Designing an antibody against a Salmonella EexN family lipoprotein

The EexN family lipoprotein of Salmonella enterica poses a problem of mixed chemistry. Its largely helical site intersperses hydrophobic side chains with positive and negative charges, so a binder has to cover greasy surface without burying charges unpaired.

Target sequence: MLNNEKNKHYYTHLFFCIGITGCEDKTSVDWYVNHHNEMISKYTKCLLAKSWDDITCQNARSAINLEADKPDVRNGVIEARRQVMNRAMKGGDL

Starting antibody Fv: VH: EVQLLESGGGLVQPGGSLRLSCAASGFTFSSYDMNWVRQAPGKGLEWVSSIDGSGGSTYYADSLKGRFTISRDNSKNTLYLQMNSLRAEDTAVYYCARETFPVLTIWGQGTLVTVSS VL: QSVLTQPPSASGTPGQRVTISCTGTSSKIWLFYDVSWYQQLPGTAPKLLIYGNDKRFSGVPNRFSGSKSGTSASLAISGLRSEDFADYYCGTWDENHLDVVFGGGTRLEIK

Predicted complex (target, then binder):
């Protein structure tokens, strides 16, 4: 009766998150390709933190490369880079 | 005034080691990512390495293949480059530079490293 | 191999206007990248002139200007002076390799 409860709970959470509901990895390349606003928001955080060793940052960058010819992606990336640059220049050299 | 001053260059034989230092003054050192850039005699600028303000993340040019190590001591306002297994092609003036993403806004005067038998 | 291509030299006479080009690859990703320009006078360290394609860094005279169209960028120097004899480098930050990339440099001679 009781011996499976901890394993069942752990196993159910694992399957529910991984296999049952299509639990989305909202940091995967495929997810970002279909969610441009979240992709660009993540990219901006990665620029600010310089966290390019982080796999989720690498995934956002990979998705940007795949979607680079789309106007909303191109304009969003350009604006994100400009915002980060302007913030850095205001804080240090402006 | 914001200043960067490199030191530690000199003549070294192939296979040898050197440690370069860059003393920073006039700004909050720990707030800025720092870079090393080198220039072989008569040649162009080549980026070598960077380190974030805290020292937590480091990046290197692929051509170095783990021979160089960038580090910083924020309590001493000093950037370092440990260079091991030196080769003739490492002969260059080495500059430290303060980054204001994504550009190198402040540069030191450089220190010459000569690798020759 | 350099990702940014510059002519190795340029020349002009005092008072003239010259331009120095910097051309990236035709890859779509390079269209995002802002170009910076650095001046290196003989025997000295580089100094930043232009960032963000067209913004002058603090203290840079307005006779220096920058522009970018597509994957090609230009540094323009008007009213050339003898002290403009220098090497000029374009640069960009390459997010894919996590490095700063420089062009090969252009030696500007004042005749």
């Amino acid at each position: 009766m009781l011996n499976n409860e901890k394993n069942k709970h752990y196993y159910t959470h694992l399957f529910f998150c991984i296999g049952i509901t299509g639990c989305e990895d909202k940091t995967s390349v495929d997810w970002y390709v279909n969610h441009h606003n979240e992709m660009i928001s993540k990219y901006t955080k990665c620029l600010l933190a310089k966290s390019w060793d982080d796999i989720t940052c690498q995934n956002a960058r990979s998705a940007i490369n795949l979607e680079a010819d789309k106007p909303d992606v191109r304009n969003g990336v350009i604006e994100a880079r400009r915002q980060v640059m302007n913030r850095a220049m205001k804080g240090g050299d402006l | 005034e914001v200043q960067l001053l490199e030191s530690g260059g000199g003549l070294v034989q192939p296979g040898g080691s050197l440690r370069l230092s860059c003393a920073a003054s006039g700004f909050t050192f720990s707030s800025y990512d720092m870079n090393w850039v080198r220039q072989a005699p008569g040649k162009g600028l080549e980026w070598v390495s960077s380190i974030d303000g805290s020292g937590g993340s480091t990046y290197y040019a692929d051509s170095l293949k783990g021979r160089f190590t960038i580090s910083r001591d924020n309590s001493k306002n000093t950037l370092y480059l440990q260079m091991n297994s030196l080769r003739a092609e490492d002969t260059a003036v080495y500059y430290c530079a303060r980054e204001t993403f994504p550009v190198l806004t402040i540069w030191g005067q450089g220190t010459l490293v000569t690798v020759s038998s | 191999q350099s990702v940014l291509t510059q002519p190795p030299s340029a020349s002009g006479t005092p008072g003239q206007r010259v331009t120095i080009s910097c051309t990236g690859t035709s890859s779509k990703i390079w269209l995002f990248y802002d170009v910076s320009w650095y001046q290196q006078l003989p025997g000295t360290a580089p100094k930043l002139l232009i960032y963000g394609n067209d913004k002058r860094f603090s203290g840079v005279p307005n006779r220096f200007s920058g522009s970018k169209s597509g994957t090609s960028a230009s540094l323009a120097i008007s009213g050339l002076r003898s002290e403009d004899f220098a090497d000029y480098y374009c640069g960009t930050w390459d997010e894919n390799h996590l490095d700063v990339v420089f062009g090969g440099g252009t030696r500007l001679e004042i005749k």

All structures and binding effects here are computed, and however plausible, none has been measured. Numbering is sequential along each chain. Each candidate is built on the best design so far, the template, and compared with it. Replacements carry forward only when a candidate becomes the template.

1. Light-chain Phe32 rests against target Ile64, Ala68, Arg74 and Val77. What does Phe32→Pro do to the interaction? Result: It is predicted to loosen it. The variant cannot be placed reliably, so its contacts are unknown. Proline may distort the loop's backbone.

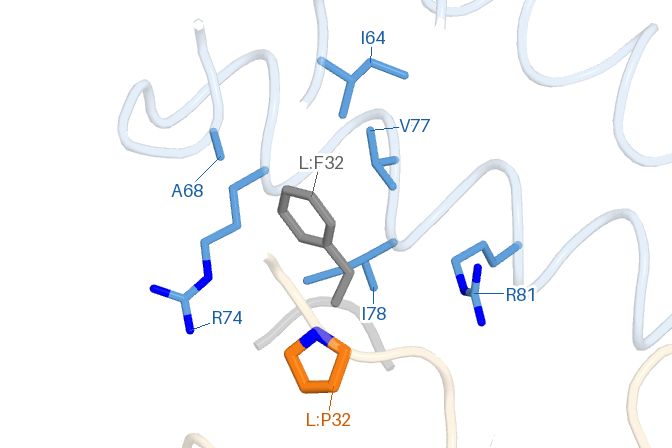
Light-chain Phe32→Pro laid onto the earlier pose, with the old side chain gray, the new one orange, and target Ile64, Ala68, Arg74, Val77, Ile78 and Arg81 blue. Throughout, dashed lines are the polar contacts of just the one model drawn; the text follows the consensus of the predictions, so the two can differ.

2. Heavy-chain Pro102, in CDR-H3, contacts target Met85. Does Pro102→Tyr give a stronger binder, a weaker one or no change? Result: A far stronger predicted binder, which becomes the template. Tyrosine lies against target Leu47 and Lys50 and hydrogen-bonds to Trp52 and the Leu47 backbone. Its ring and hydroxyl probably suit a patch offering both nonpolar surface and polar partners.

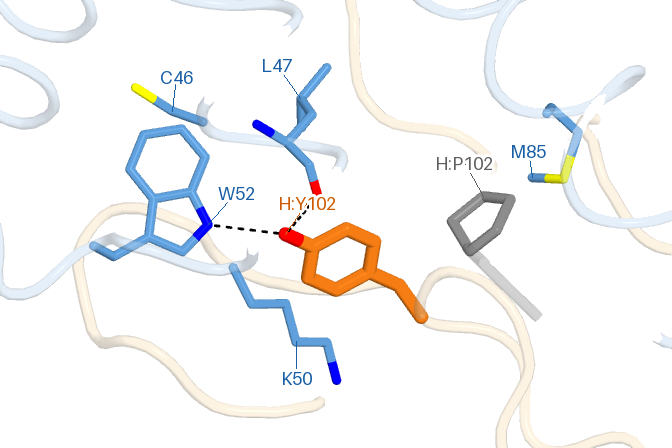
Heavy-chain Pro102→Tyr with target Cys46, Leu47, Lys50, Trp52 and Met85.

3. Heavy-chain Glu99 forms a salt bridge with target Lys50, while light-chain Ile29 grazes target Arg61 and Asn65. Is binding lost with Glu99→Ala plus Ile29→Phe? Result: Yes, predicted binding declines. Neither new residue keeps a steady contact, and heavy-chain Tyr102 loses target Leu47. The missing salt bridge is a plausible cause, but the two effects cannot be separated.

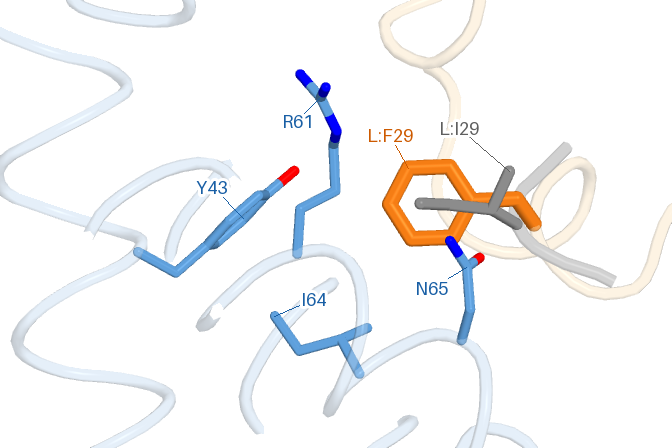
Light-chain Ile29→Phe with target Tyr43, Arg61, Ile64 and Asn65.

4. Light-chain Asp34, in CDR-L1, now pairs with target Arg81 and touches Met85. Is binding up, down or flat after Asp34→Leu? Result: Down, in the model. Leucine contacts target Arg81, Arg82 and Met85, but the added packing apparently cannot repay the lost salt bridge.

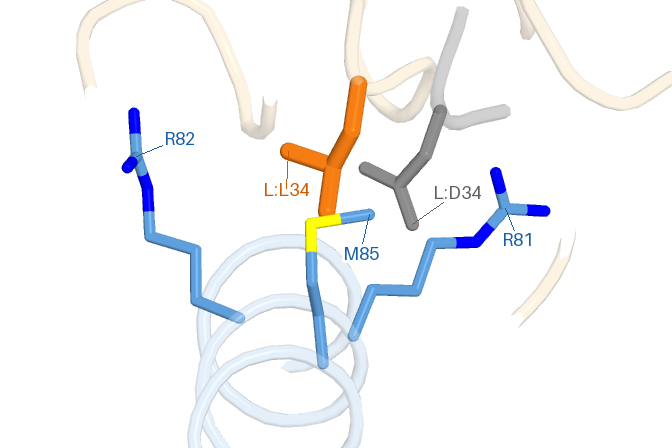
Light-chain Asp34→Leu with target Arg81, Arg82 and Met85.

5. Light-chain Phe32 covers target Ile64, Ala68, Arg74, Val77 and Ile78, and its backbone hydrogen-bonds to Arg81. What happens to binding with Phe32→Ala? Result: Predicted binding increases, and this becomes the template. Alanine only brushes target Arg81, but the pose shifts, and heavy-chain Tyr32 and Ser57 gain hydrogen bonds to target Asp93 and Asp53, respectively. A small residue without proline's backbone constraint may let the antibody settle better.

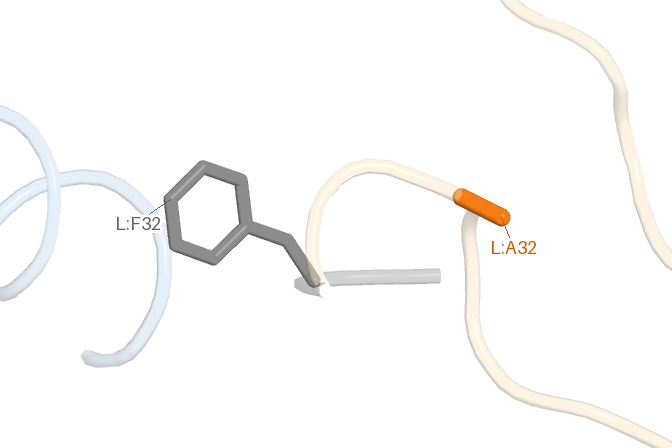
Light-chain Phe32→Ala, with the old binder laid onto the new pose and no target residue close enough to draw.

6. Heavy-chain Phe101, in CDR-H3, sits against target Leu48, Val84, Arg87 and Ala88. Does the Phe101→Gly candidate bind better or worse? Result: Neither; predicted binding is about the same, and the template stays. Glycine merely skims target Met85 and Ala88. The contacts do not explain why losing the ring costs so little.

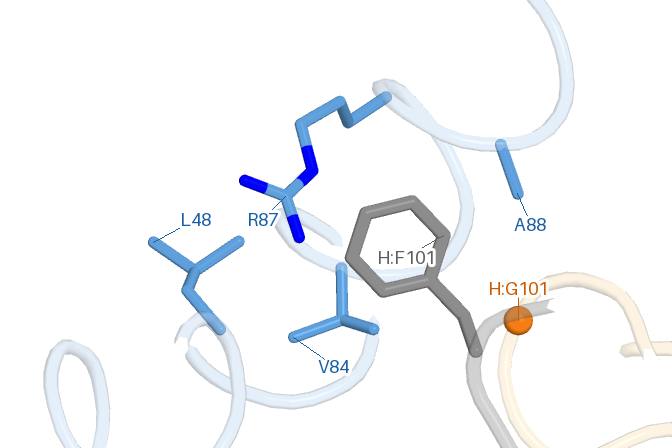
Heavy-chain Phe101→Gly with target Leu48, Val84, Arg87 and Ala88.

7. Heavy-chain Tyr102 engages target Leu47, Lys50 and Trp52. What does Tyr102→Thr do to the interaction? Result: It greatly loosens the modelled interaction. Threonine only grazes target Met85, and heavy-chain Glu99 loses its salt bridge to target Lys50. Threonine has a hydroxyl too, but seems too short to reach tyrosine's partners.

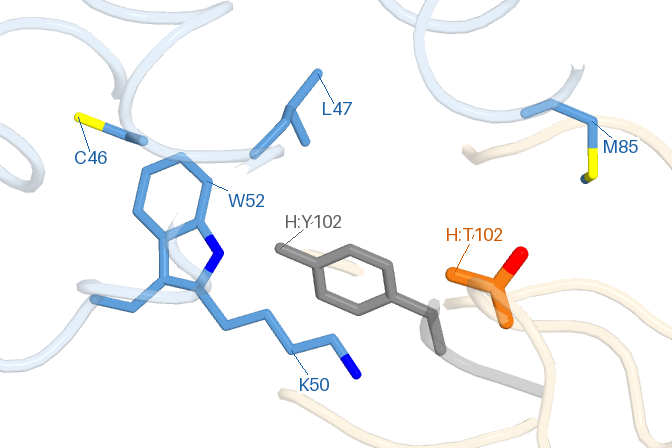
Heavy-chain Tyr102→Thr with target Cys46, Leu47, Lys50, Trp52 and Met85.

8. Heavy-chain Tyr102 holds those same partners, and light-chain Tyr33 leans on target Arg81. Is a candidate with Tyr102→Lys and Tyr33→Ser stronger, weaker or unchanged? Result: Far weaker, by prediction. The pose shifts, lysine finds no lasting contact, and serine scarcely reaches Arg81. Lost aromatic packing probably matters, though neither replacement is tested alone.

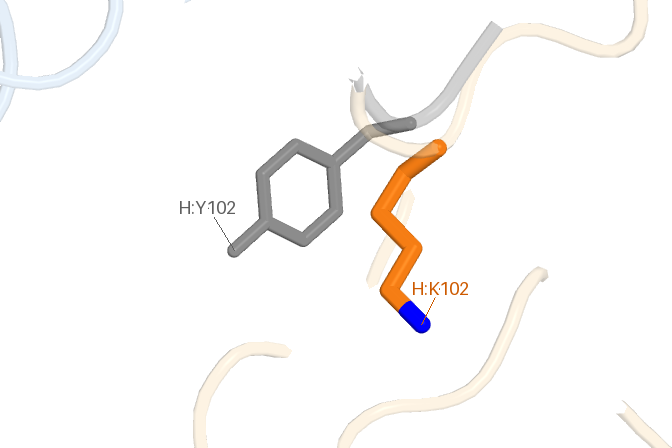
Heavy-chain Tyr102→Lys, with the old binder laid onto the new pose and no target residue close enough to draw.

9. Light-chain Gly52, in CDR-L2, lightly touches target Met85. Is binding lost with Gly52→Ser? Result: Yes, predicted binding declines sharply. The local contact is unchanged and offers no explanation. Elsewhere, heavy-chain Ser57 and Arg98 lose their bonds to target Asp53 and Asp93, so a side chain here may disturb the wider fit.

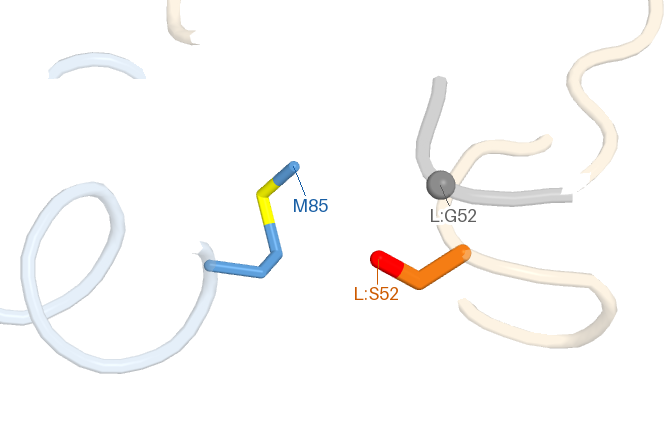
Light-chain Gly52→Ser with target Met85.

10. Light-chain Lys55, also in CDR-L2, lies against target Met89. Is binding up, down or flat after Lys55→Leu? Result: Far down, as computed. Leucine makes no stable contact, and heavy-chain Tyr32 and Arg98 lose their bonds to target Asp93. Lysine's long, flexible chain may reach the methionine where branched leucine cannot.

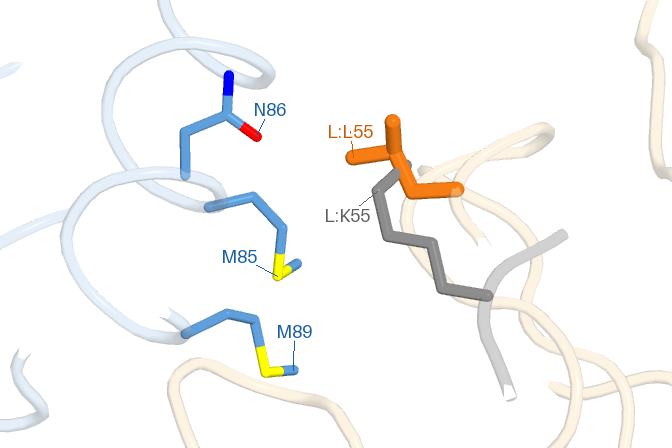
Light-chain Lys55→Leu with target Met85, Asn86 and Met89.

11. Light-chain Glu95, in CDR-L3, hydrogen-bonds to target Tyr43, contacts Arg61 and forms a salt bridge with Arg81. What happens with Glu95→Tyr? Result: Predicted binding decreases greatly. Tyrosine touches target Leu47, Trp52, Arg61 and Arg81, but gives up the salt bridge and the Tyr43 bond. This arginine-flanked spot appears to need an acid.

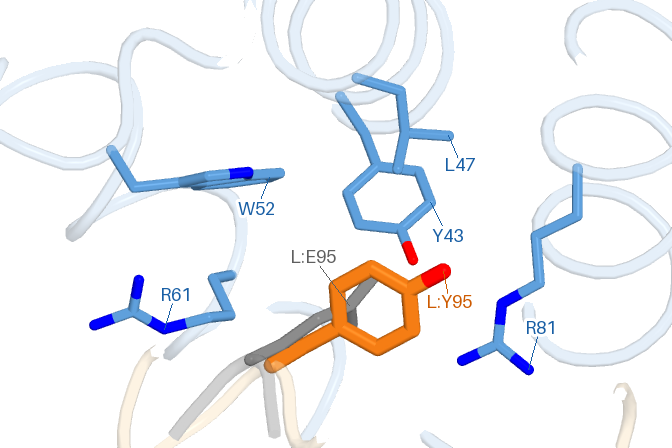
Light-chain Glu95→Tyr with target Tyr43, Leu47, Trp52, Arg61 and Arg81.

12. Heavy-chain Asp33, in CDR-H1, only grazes target Lys50 in this template. Does Asp33→Tyr bind better or worse? Result: Much worse, in the prediction. Tyrosine rests on Lys50, while light-chain Ser58 loses its backbone hydrogen bond to target Leu94. Aspartate may have attracted the lysine even without close contact.

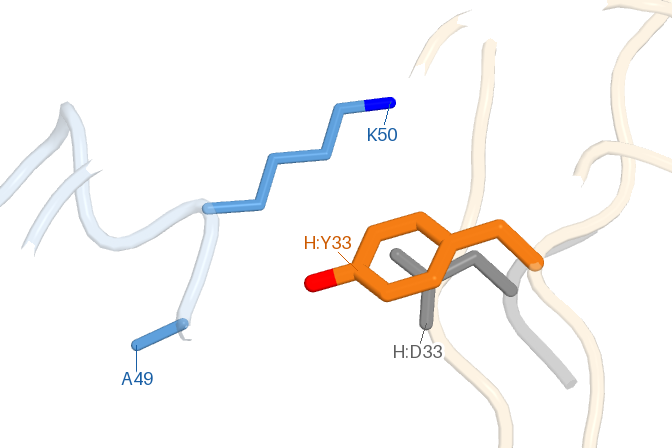
Heavy-chain Asp33→Tyr with target Ala49 and Lys50.

13. Heavy-chain Ser57 hydrogen-bonds to target Asp53, and light-chain Phe57 covers target Leu94. What do Ser57→Glu and Phe57→Tyr together do to the interaction? Result: They are predicted to loosen it greatly. Glutamate puts negative charge beside Asp53, and tyrosine leaves Leu94, just brushing target Asp93. Repulsion, lost packing or both could be responsible.

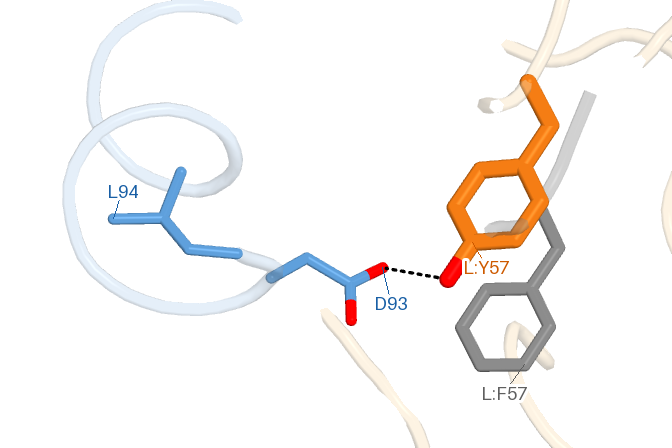
Light-chain Phe57→Tyr with target Asp93 and Leu94.

14. Heavy-chain Tyr32, in CDR-H1, lies against target Asp93 and hydrogen-bonds to it. Is Tyr32→Lys stronger, weaker or unchanged? Result: A far weaker predicted binder. Lysine forms a salt bridge with Asp93 and bonds to its backbone, but the ring's packing is gone. The new pair may not repay the cost of desolvating and ordering a lysine.

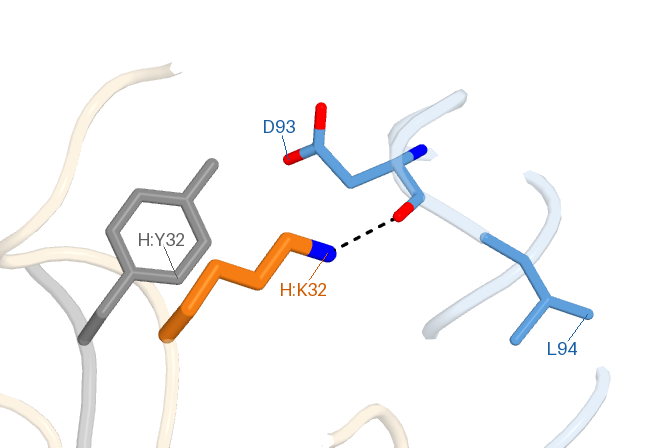
Heavy-chain Tyr32→Lys with target Asp93 and Leu94.

15. Light-chain Trp93, in CDR-L3, presses against target Trp52. Is binding lost with Trp93→Phe? Result: Yes, modelled binding falls steeply. Phenylalanine hardly reaches Trp52, and heavy-chain Ser57 loses its bond to target Asp53. The larger indole probably fills this space better.

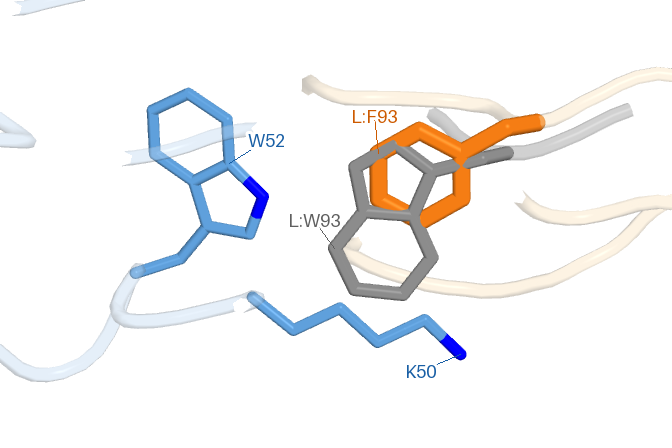
Light-chain Trp93→Phe with target Lys50 and Trp52.

16. Heavy-chain Tyr102 still contacts target Leu47, Lys50 and Trp52. Is binding up, down or flat after Tyr102→Glu? Result: Far down, by prediction. Glutamate pairs with target Arg81 instead. Like threonine and lysine, it lacks the hydroxyl-tipped ring that seems to suit this position.

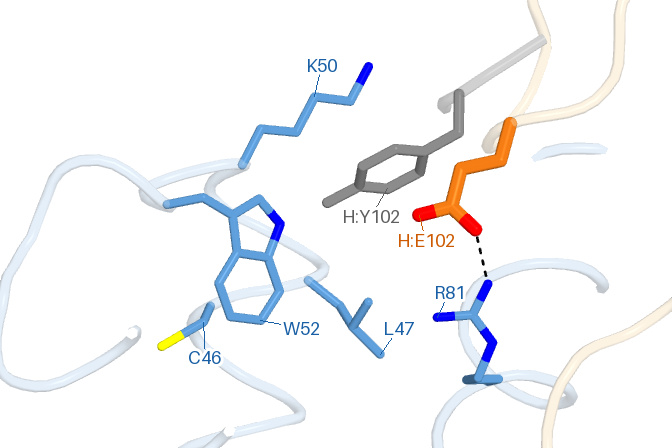
Heavy-chain Tyr102→Glu with target Cys46, Leu47, Lys50, Trp52 and Arg81.

17. Light-chain Leu31 has no persistent target contact, while light-chain Glu95 engages target Tyr43, Arg61 and Arg81. What happens with Leu31→Ile plus Glu95→Asp? Result: Predicted binding increases, and both replacements are kept. Isoleucine meets target Arg74, aspartate preserves glutamate's interactions, and light-chain Leu98 gains contact with target Arg61. New packing or a snugger acid may help, but neither replacement can be credited alone.

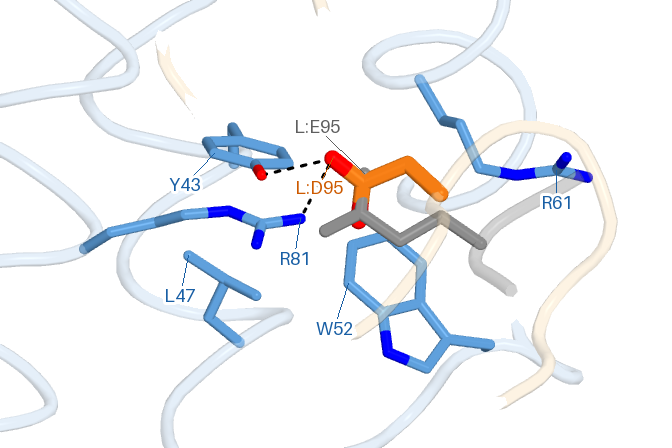
Light-chain Glu95→Asp with target Tyr43, Leu47, Trp52, Arg61 and Arg81.

Candidate 17 is the best overall and is predicted to bind far better than the starting antibody. It carries heavy-chain Pro102→Tyr and light-chain Leu31→Ile, Phe32→Ala and Glu95→Asp.

Final sequence: VH: EVQLLESGGGLVQPGGSLRLSCAASGFTFSSYDMNWVRQAPGKGLEWVSSIDGSGGSTYYADSLKGRFTISRDNSKNTLYLQMNSLRAEDTAVYYCARETFYVLTIWGQGTLVTVSS VL: QSVLTQPPSASGTPGQRVTISCTGTSSKIWIAYDVSWYQQLPGTAPKLLIYGNDKRFSGVPNRFSGSKSGTSASLAISGLRSEDFADYYCGTWDDNHLDVVFGGGTRLEIK

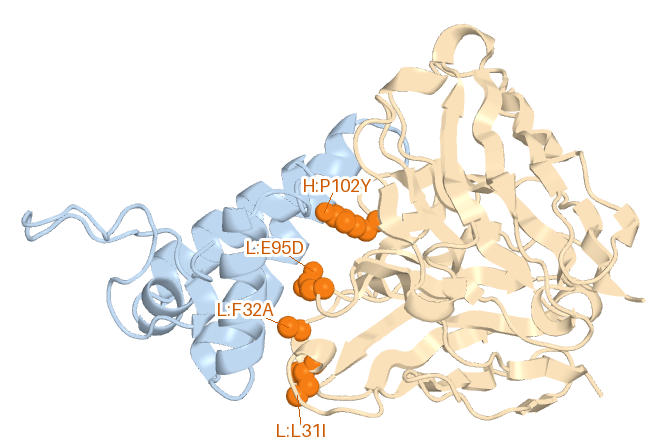
The final complex, with the target pale blue, the binder pale orange and side chains that differ from the start as orange spheres.

The predictions favor aromatic residues at particular spots: tyrosine at heavy-chain 102 for target Leu47, Lys50 and Trp52, tyrosine at heavy-chain 32 for target Asp93, and tryptophan at light-chain 93. They favor acids facing the target's positive charges, at light-chain 34 and 95 for Arg81, and at heavy-chain 33 and possibly 99 for Lys50. The light chain also fares best with alanine at 32, glycine at 52 and lysine at 55, whereas the ring of heavy-chain Phe101 appears dispensable.

They disfavor trading those acids for uncharged bulk, replacing the favored rings even to gain a salt bridge, and putting proline at light-chain 32. An acid beside target Asp53 is probably also best avoided.